# Substitutions in a minibinder against RimP

The surface covered by the binder lay on ribosome maturation factor RimP from Bacillota, and consisted of a helix rich in charged residues, a neighbouring β-strand and the loops around them. The 83-residue minibinder laid a helix against the target's helix and paired a strand with the target's strand, backbone to backbone.

Target sequence: MSKSIAKQALEIAAGHAKKMNIEVLDAEYVKEGNERYLRVYLYKPEGISVDDCEFVHKAIDKEIDDLDIRESYYLEVSSPGYDKNLRTEREFEIYMNSEVEVSLYKAMDNQKKFTGTLKDRDSENTTLLINDSLKIFDNKNIAKITRAFKL

Starting binder: MKIEISELIAILSLSISGIISAILGSGNFSSKLRKAIRKKRDEAIKEFKEKTKGMNPPFVIIRIKWPPPKGLTKEELEEEEEQ

This is the structural model for those sequences.
């Protein structure tokens, strides 16, 4: 039973990141344009430094060589940007009560994008507070959820 | 090598184009290429740290381009150099 490249990279990075009290929030292996990216997203409550990214980069590069990667790729180690799609239960825990943007596959109320405060997420639904009203989104209709810049 | 820095963002990007040219005349090309990439990465990160000294941007990225572990064919290397 083979694990995906992203899952294997996540496990490798998490094993090393613990030594420095760094949490690995997520990993992905995707094609964007003509390039492939193996991305590893790091988290600390106080913020991720250049030194944190360097440590993880150097700790994992040889183990990543054991993975079945068949094309050139960027190994990217970063803090999560505001444009990162929130995917994991842990990410929803960390960013609960923060401003987010929900992008939908099918419009609701003639809109495909909604910005508000993240109030709840379960296996079926995501709930935002928008202008003092709760709005509930079916997770199957959500294309992505990103953090929104407040101001 | 590209370094992008502001109050909000610090990004280091290292491609492999120039590194391939330096190595093409050598035997055991895959191993030498990976070693050269590690050396250039370490140099690039040192410069990146110096340029970000005293800054604390909330968004930090280090991205380094790698060939596949088994290496590249000659055609694939030529394509990488063209970019």
């Amino acid at each position: 039973m083979s694990k995906s490249i992203a899952k294997q990279a996540l496990e490798i990075a998490a094993g090393h990141a613990k030594k420095m009290n760094i949490e690995v929030l997520d990993a992905e292996y995707v094609k964007e344009g003509n390039e492939r990216y193996l991305r590893v997203y790091l988290y600390k409550p106080e913020g991720i430094s250049v030194d944190d990214c360097e440590f993880v980069h150097k700790a994992i590069d040889k183990e990543i060589d054991d993975l079945d990667i068949r094309e050139s790729y960027y190994l990217e180690v970063s803090s999560p940007g505001y444009d990162k799609n929130l995917r994991t239960e842990r990410e929803f825990e960390i960013y609960m009560n923060s401003e987010v943007e929900v992008s939908l596959y099918k419009a609701m109320d003639n809109q495909k994008k909604f910005t508000g405060t993240l109030k709840d997420r379960d296996s079926e639904n995501t709930t935002l507070l928008i202008n003092d009203s709760l709005k509930i989104f079916d997770n199957k209709n959500i294309a992505k959820i990103t953090r929104a810049f407040k101001l | 090598m590209k370094i992008e820095i502001s109050e909000l963002i610090a990004i280091l990007s290292l491609s492999i184009s120039g590194i391939i040219s330096a190595i093409l005349g050598s035997g055991n090309f895959s191993s030498k290429l990976r070693k050269a990439i590690r050396k250039k990465r370490d140099e690039a990160i040192k410069e990146f740290k110096e340029k970000t000294k005293g800054m604390n941007p909330p968004f930090v990225i280090i991205r380094i381009k790698w060939p596949p572990p088994k290496g590249l064919t000659k055609e694939e290397l030529e394509e990488e150099e063209e970019q």

All structures, and all judgements of whether binding rose, fell or held, came from computation rather than measurement. Each step made substitutions in the current lead, the best binder so far, and was compared with it.

## Step 1: Arg41→Glu

Arg41, on the binder's interface helix, formed a salt bridge with target Asp61. The Arg41→Glu variant was predicted to lose much of its affinity. No reliable pose emerged, probably because an attractive pair had become two carboxylates facing each other. The starting design remained the lead.

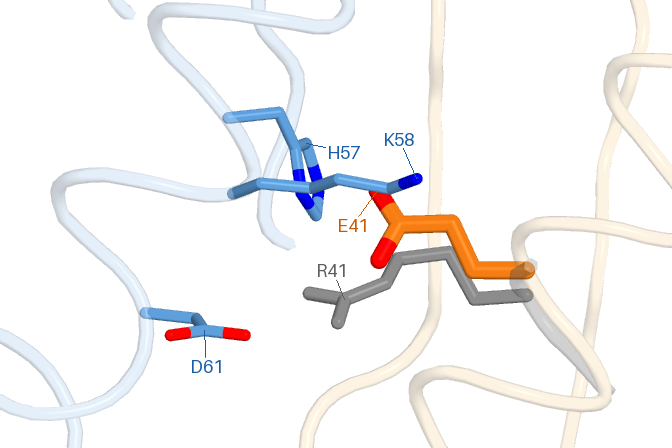
Arg41→Glu beside target His57, Lys58 and Asp61, with the old side chain gray, the new one orange and target residues blue. Only one of the repeated predictions is pictured each time, with dashes for its possible hydrogen bonds; the description keeps to bonds found in a majority of the models.

## Step 2: Phe59→Ala/Arg63→Leu

Both positions lay on the binder's pairing strand. Phe59 rested on target Ser79, Pro80 and Gly81, while Arg63 lay against target Tyr74 and Glu76, forming a salt bridge with the latter. The computed verdict was greatly reduced binding. The variant could not be placed with confidence and was dropped. Losing the ring, the charge or both could have been responsible.

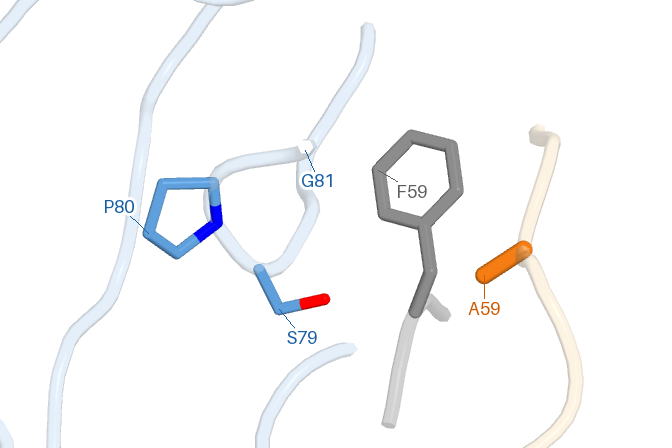
Phe59→Ala, with the variant laid onto the earlier design's pose, near target Ser79, Pro80 and Gly81.

## Step 3: Ile64→Trp/Glu80→Ala

Ile64, on the strand, touched target His57 and paired its backbone with target Leu75. Glu80, on the binder's last helix, hydrogen-bonded to target Ser72. This variant was predicted to bind less tightly than the current lead, which was retained.

Trp64 kept the backbone pairing but lost His57, which met binder Arg41 instead, and Ala80 made no lasting contact. Binder Pro58 and Ile62 also lost hydrogen bonds. The bulky indole may have unsettled the strand, though its effect was not separated from that of Ala80.

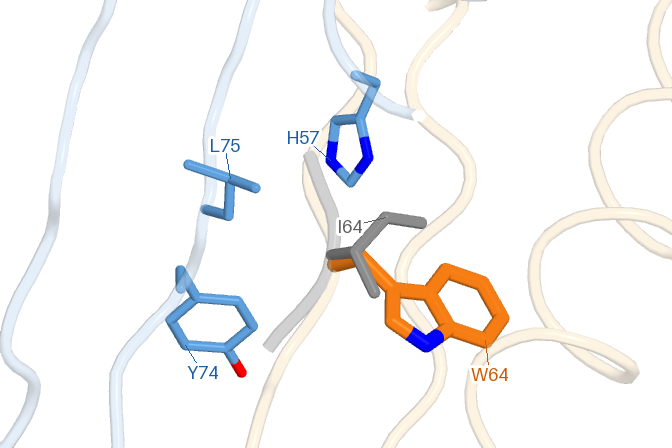
Ile64→Trp with target His57, Tyr74 and Leu75.

## Step 4: Pro68→Arg

Pro68, in the loop after the binder's strand, nestled against target Arg70, Glu71 and Ser72. After Pro68→Arg, the binder was expected to bind more loosely. Arginine still reached Arg70 and Glu71 but not Ser72, and binder Pro69 left target Asp65. Proline's rigidity had plausibly held this loop in shape, so far as the lost contacts suggested. The lead was unchanged.

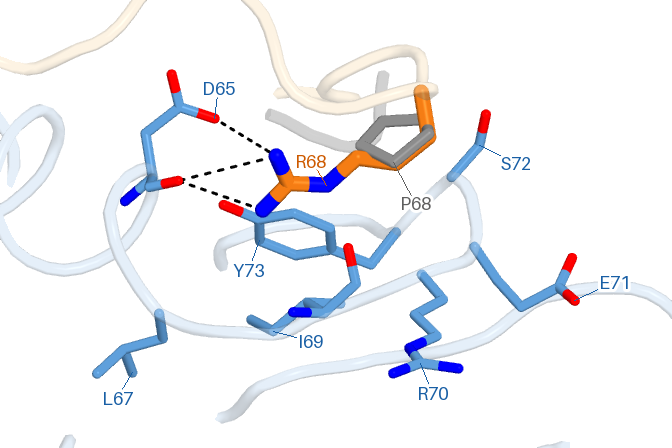
Pro68→Arg beside target Asp65 and the loop containing Arg70, Glu71 and Ser72.

## Step 5: Ile64→Lys

Ile64 lay against target His57, at the point where the binder's strand paired with target Leu75. The lysine variant was predicted to suffer a large loss of affinity. It gave no trustworthy pose and was discarded. A flexible, charged side chain was presumably a poor replacement for a compact hydrophobic one that favors strand geometry.

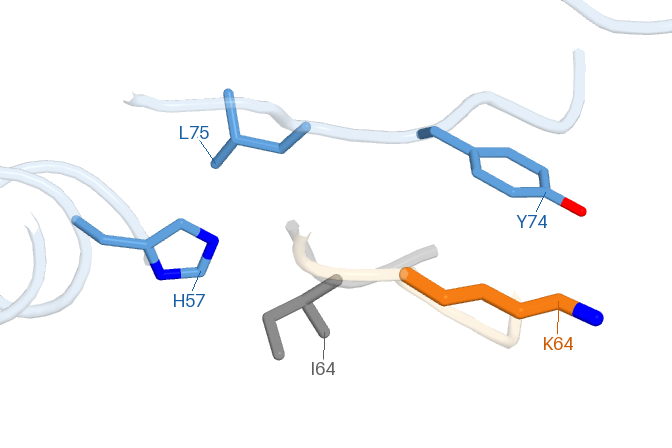
Ile64→Lys with target His57, Tyr74 and Leu75.

## Step 6: Phe59→Lys

The ring of binder Phe59 covered target Ser79, Pro80 and Gly81. The modelled verdict on Phe59→Lys was essentially unchanged binding. Lysine retained contact with Gly81 and formed a salt bridge with target Asp83, which may have offset the lost packing. An aromatic ring therefore seemed optional here, but the lead kept Phe59.

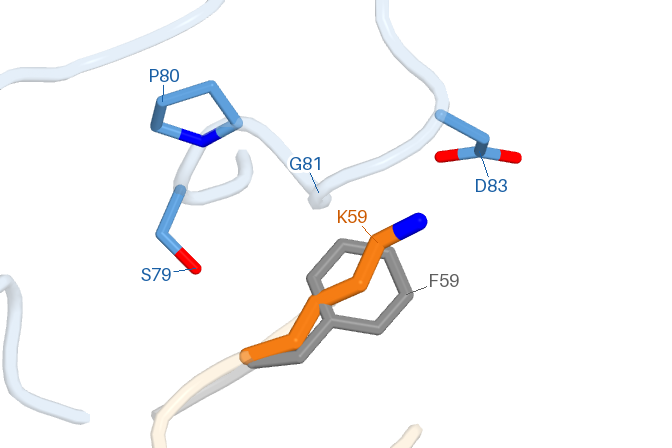
Phe59→Lys with target Ser79, Pro80, Gly81 and Asp83.

## Step 7: Leu14→Phe/Thr52→Tyr

Leu14, on an earlier binder strand, only grazed target Tyr74, and Thr52, on the interface helix, only grazed target Val50. The variant was predicted to bind far less tightly than the current lead and was set aside.

Neither new ring settled against the target. Binder Arg38 and Arg41 gained contacts, while Pro58, Ile62 and Pro69 lost some. The added bulk may have disturbed the binder's own packing, but the contacts did not explain so large a drop.

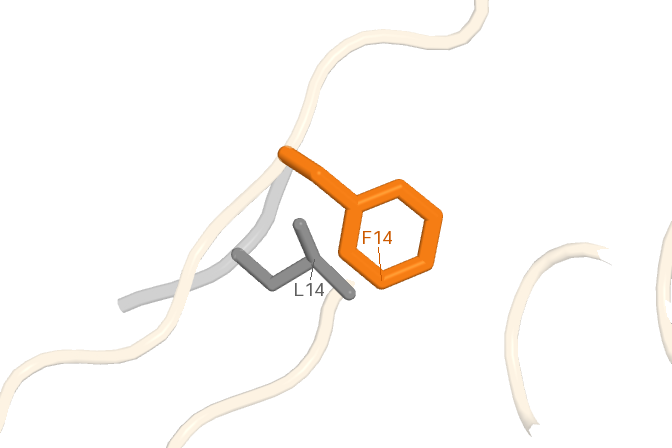
Leu14→Phe, with no target residue near enough to be drawn.

## Step 8: Arg34→Asp/Lys65→Arg

Binder Arg34, on the helix, formed a salt bridge with target Asp65. Binder Lys65, on the strand, formed one with target Glu35 and leaned on target Tyr74. After these substitutions, the binder was expected to bind much more loosely. No dependable pose was found, and the lead stood. Placing aspartate opposite aspartate was the more obvious suspect, since Lys65→Arg preserved charge, but neither was tested alone.

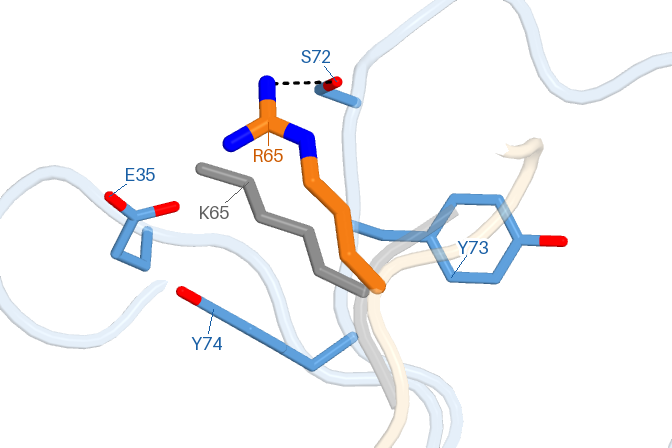
Lys65→Arg with target Glu35, Ser72, Tyr73 and Tyr74.

## Step 9: Ile61→Met/Leu72→Phe

Binder Ile61 lay across Glu76 and Ser78 of the target's strand, and binder Leu72, in a loop, just brushed target Ser72. The variant was predicted to gain affinity and became the current lead.

Met61 kept the same partners, and Phe72 packed against Ser72. Binder Phe59 additionally reached target Ser78, while binder Val60 lost target Cys53. Methionine's flexibility or the larger ring may have improved the fit, and the credit could not be divided.

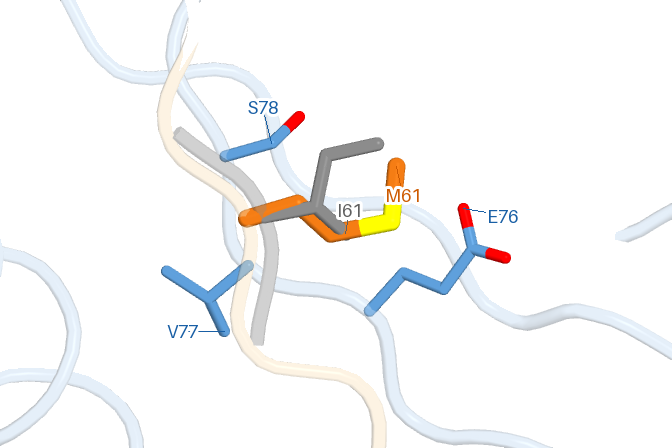
Ile61→Met with target Glu76, Val77 and Ser78.

## Step 10: Trp66→Phe

Trp66, at the end of the binder's strand, touched target Asp61 and Tyr73 and paired its backbone with Tyr73. The computed verdict was improved binding, and Phe66 joined Met61 and Phe72 in the current lead.

Phenylalanine kept those contacts and added target His57 and Leu75, suggesting that the smaller ring sat better between the target's helix and strand. Binder Val60 regained target Cys53, although binder Phe72 left target Ser72 and binder Ile62 lost its hydrogen bond to His57.

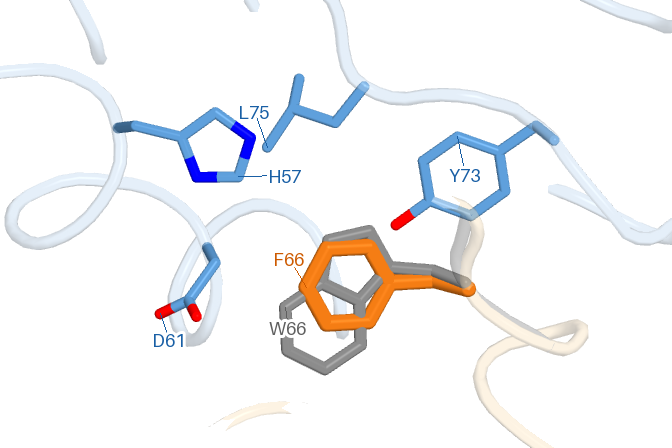
Trp66→Phe among target His57, Asp61, Tyr73 and Leu75.

## Step 11: Ile64→Phe/Pro69→Tyr

Binder Ile64 met target His57 and Leu75, and binder Pro69, in the following loop, rested on target Asp65 and Ile69. This variant was predicted to bind far less tightly than the current lead and was not kept.

Phe64 preserved isoleucine's contacts, and Tyr69 touched Asp65 and made a backbone hydrogen bond with Ile69. However, binder Pro58 and Glu80 lost hydrogen bonds, and binder Phe66 lost target Asp61. Either new ring could have shifted the binder's seating.

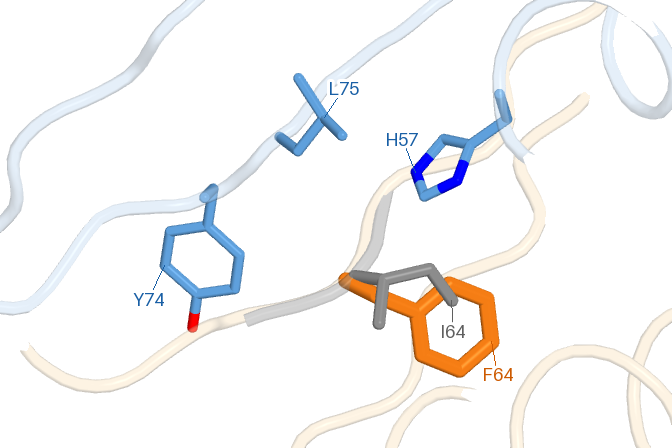
Ile64→Phe with target His57, Tyr74 and Leu75.

## Step 12: Arg41→Tyr

In the current lead, binder Arg41 hydrogen-bonded to target His57, lay against Lys58 and formed a salt bridge with Asp61. After Arg41→Tyr, the binder was expected to bind much more loosely. Tyrosine kept only Lys58, and binder Arg38 lost target Lys62 and its salt bridge to target Asp65. A neutral ring apparently could not stand in for a long cation on this face. Arg41 stayed.

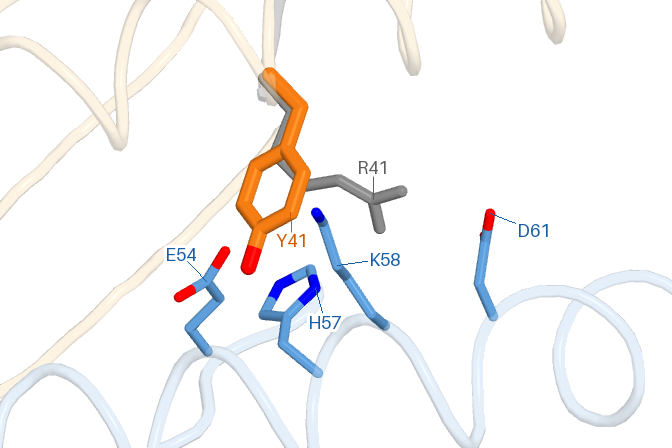
Arg41→Tyr with target Glu54, His57, Lys58 and Asp61.

## Step 13: Ile64→Leu

Binder Ile64, touching target His57 and paired with target Leu75, was exchanged for its isomer. The variant was predicted to lose much of its affinity, so Ile64 stayed.

Leucine kept both contacts. Elsewhere, binder Pro68 left target Arg70 and binder Phe72 returned to target Ser72, hardly enough to explain the result. Leucine, like tryptophan, lysine and phenylalanine, lacks isoleucine's β-branch, which may have helped to hold the strand in shape.

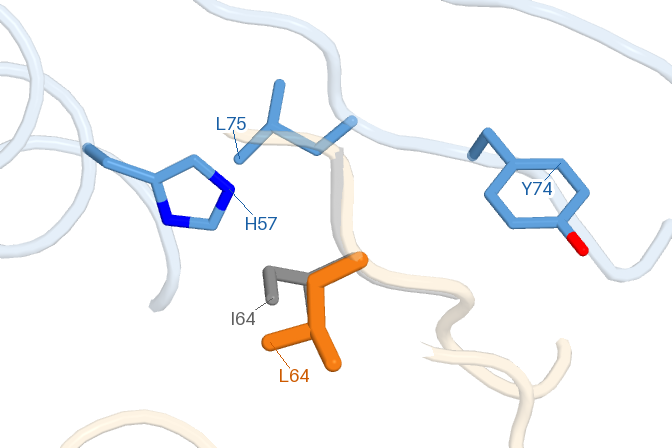
Ile64→Leu with target His57, Tyr74 and Leu75.

## Step 14: Val60→Lys

Val60, near the start of the binder's strand, sat against target Val50 and Cys53, with its backbone bonded to target Ser79. The modelled verdict was reduced binding, and the lead was retained.

Lysine kept Val50 and the Ser79 bonds, touched target Ser49 and Ile48, and hydrogen-bonded to the Ile48 backbone, but lost Cys53. These additions seemingly did not make up for a small, β-branched side chain on a hydrophobic patch.

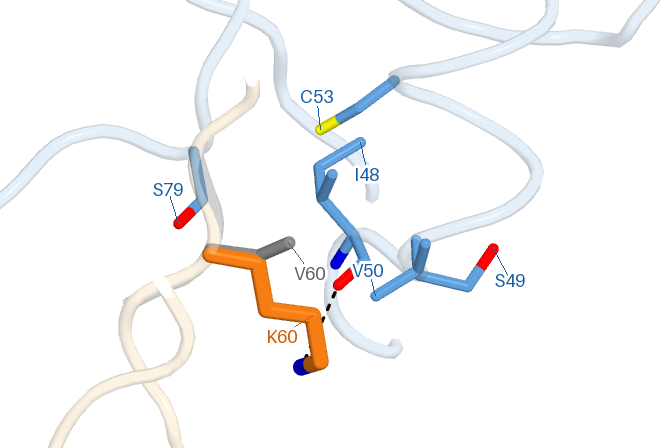
Val60→Lys with target Ile48, Ser49, Val50, Cys53 and Ser79.

## Step 15: Arg38→Asn/Phe66→Tyr

Arg38, on the binder's helix, formed salt bridges with target Asp61 and Asp65 and touched target Lys62. Binder Phe66 sat among target His57, Asp61, Tyr73 and Leu75. The variant was predicted to bind far less tightly than the current lead and was dropped.

Asn38 offered only a hydrogen bond to Asp61, while Tyr66 lost Asp61 but kept the other partners. The missing salt bridges were a likely cause, although the added hydroxyl could also have contributed.

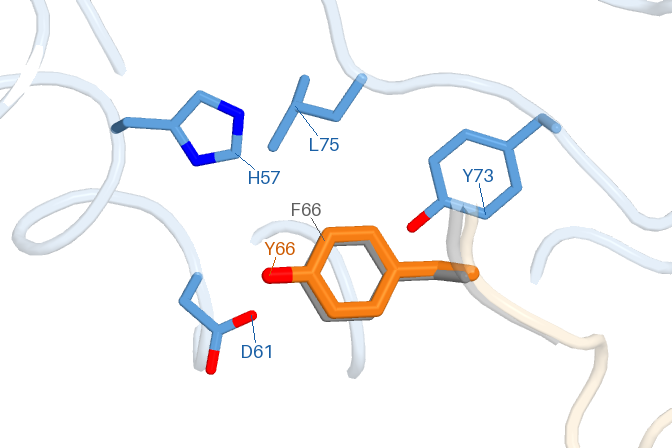
Phe66→Tyr with target His57, Asp61, Tyr73 and Leu75.

## Step 16: Arg41→Glu

This substitution was repeated in the current lead, where binder Arg41 engaged target His57, Lys58 and Asp61. Afterwards, the binder was expected to bind much more loosely. Glutamate held on to His57 but lost Lys58 and the Asp61 salt bridge, and binder Arg38, Phe66 and Pro69 shed contacts too. Together with the tyrosine result, this pointed to a need for positive charge opposite Asp61. Arg41 was kept.

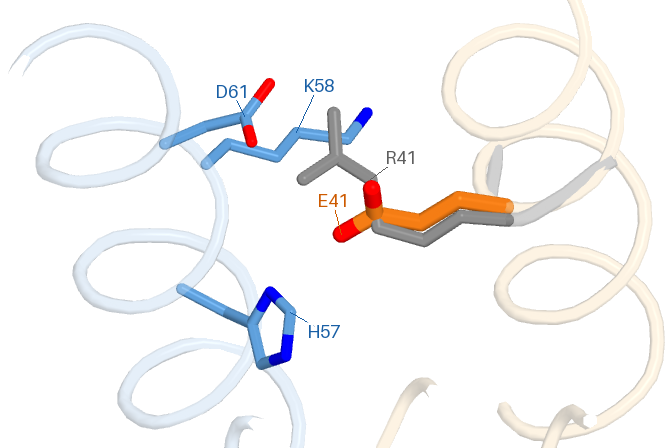
Arg41→Glu with target His57, Lys58 and Asp61.

## Step 17: Ile45→Asp/Val60→Leu

Ile45, on the binder's helix, leaned on target Glu54, and binder Val60 touched target Val50 and Cys53 while pairing with Ser79. The variant was predicted to lose much of its affinity. It yielded no convincing pose and was discarded. Aspartate may have been repelled by Glu54, and leucine may have fitted valine's site poorly, but the two effects were not separated.

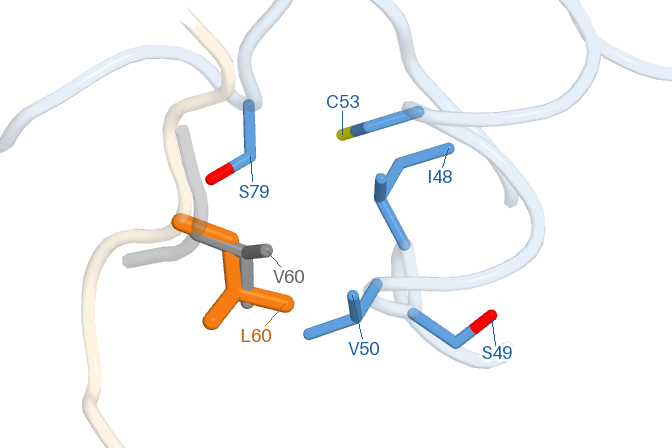
Val60→Leu with target Ile48, Ser49, Val50, Cys53 and Ser79.

## The final design

The best design was the lead from step 10, carrying Ile61→Met/Trp66→Phe/Leu72→Phe. It was predicted to bind far better than the starting binder, and its interface was modelled with confidence.

Final binder: MKIEISELIAILSLSISGIISAILGSGNFSSKLRKAIRKKRDEAIKEFKEKTKGMNPPFVMIRIKFPPPKGFTKEELEEEEEQ

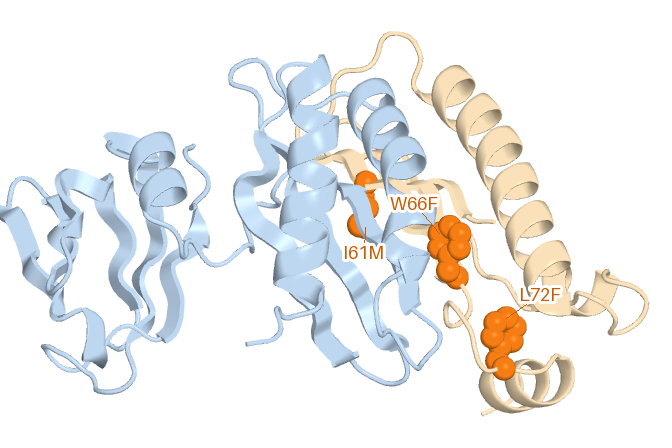
The whole final complex, with the target pale blue, the binder pale orange and side chains that differ from the start as orange spheres.

## What this target wants from a binder

The predictions favored a binder strand paired with target Tyr73, Leu75, Val77 and Ser79. Along it, they preferred compact, β-branched Val60 and Ile64, and phenylalanine over tryptophan at 66. Binder Ile62 covered target Cys53 and His57, while Arg63 and Lys65 met target Glu76 and Glu35. Met61 and Phe72 were supported only as a pair, and position 59 accepted phenylalanine or lysine.

On the binder's helix, the predictions favored positive charge facing target Asp61 and Asp65. The evidence was clearest for Arg41, since Arg34 and Arg38 were changed only alongside other residues. In the binder's loop, proline was preferred to arginine at 68.

The changes to avoid, by these predictions, were acidic side chains facing the target's carboxylates, tyrosine at 41, lysine at 60, added rings at 14 and 52 together, and replacement of Ile64, even by leucine.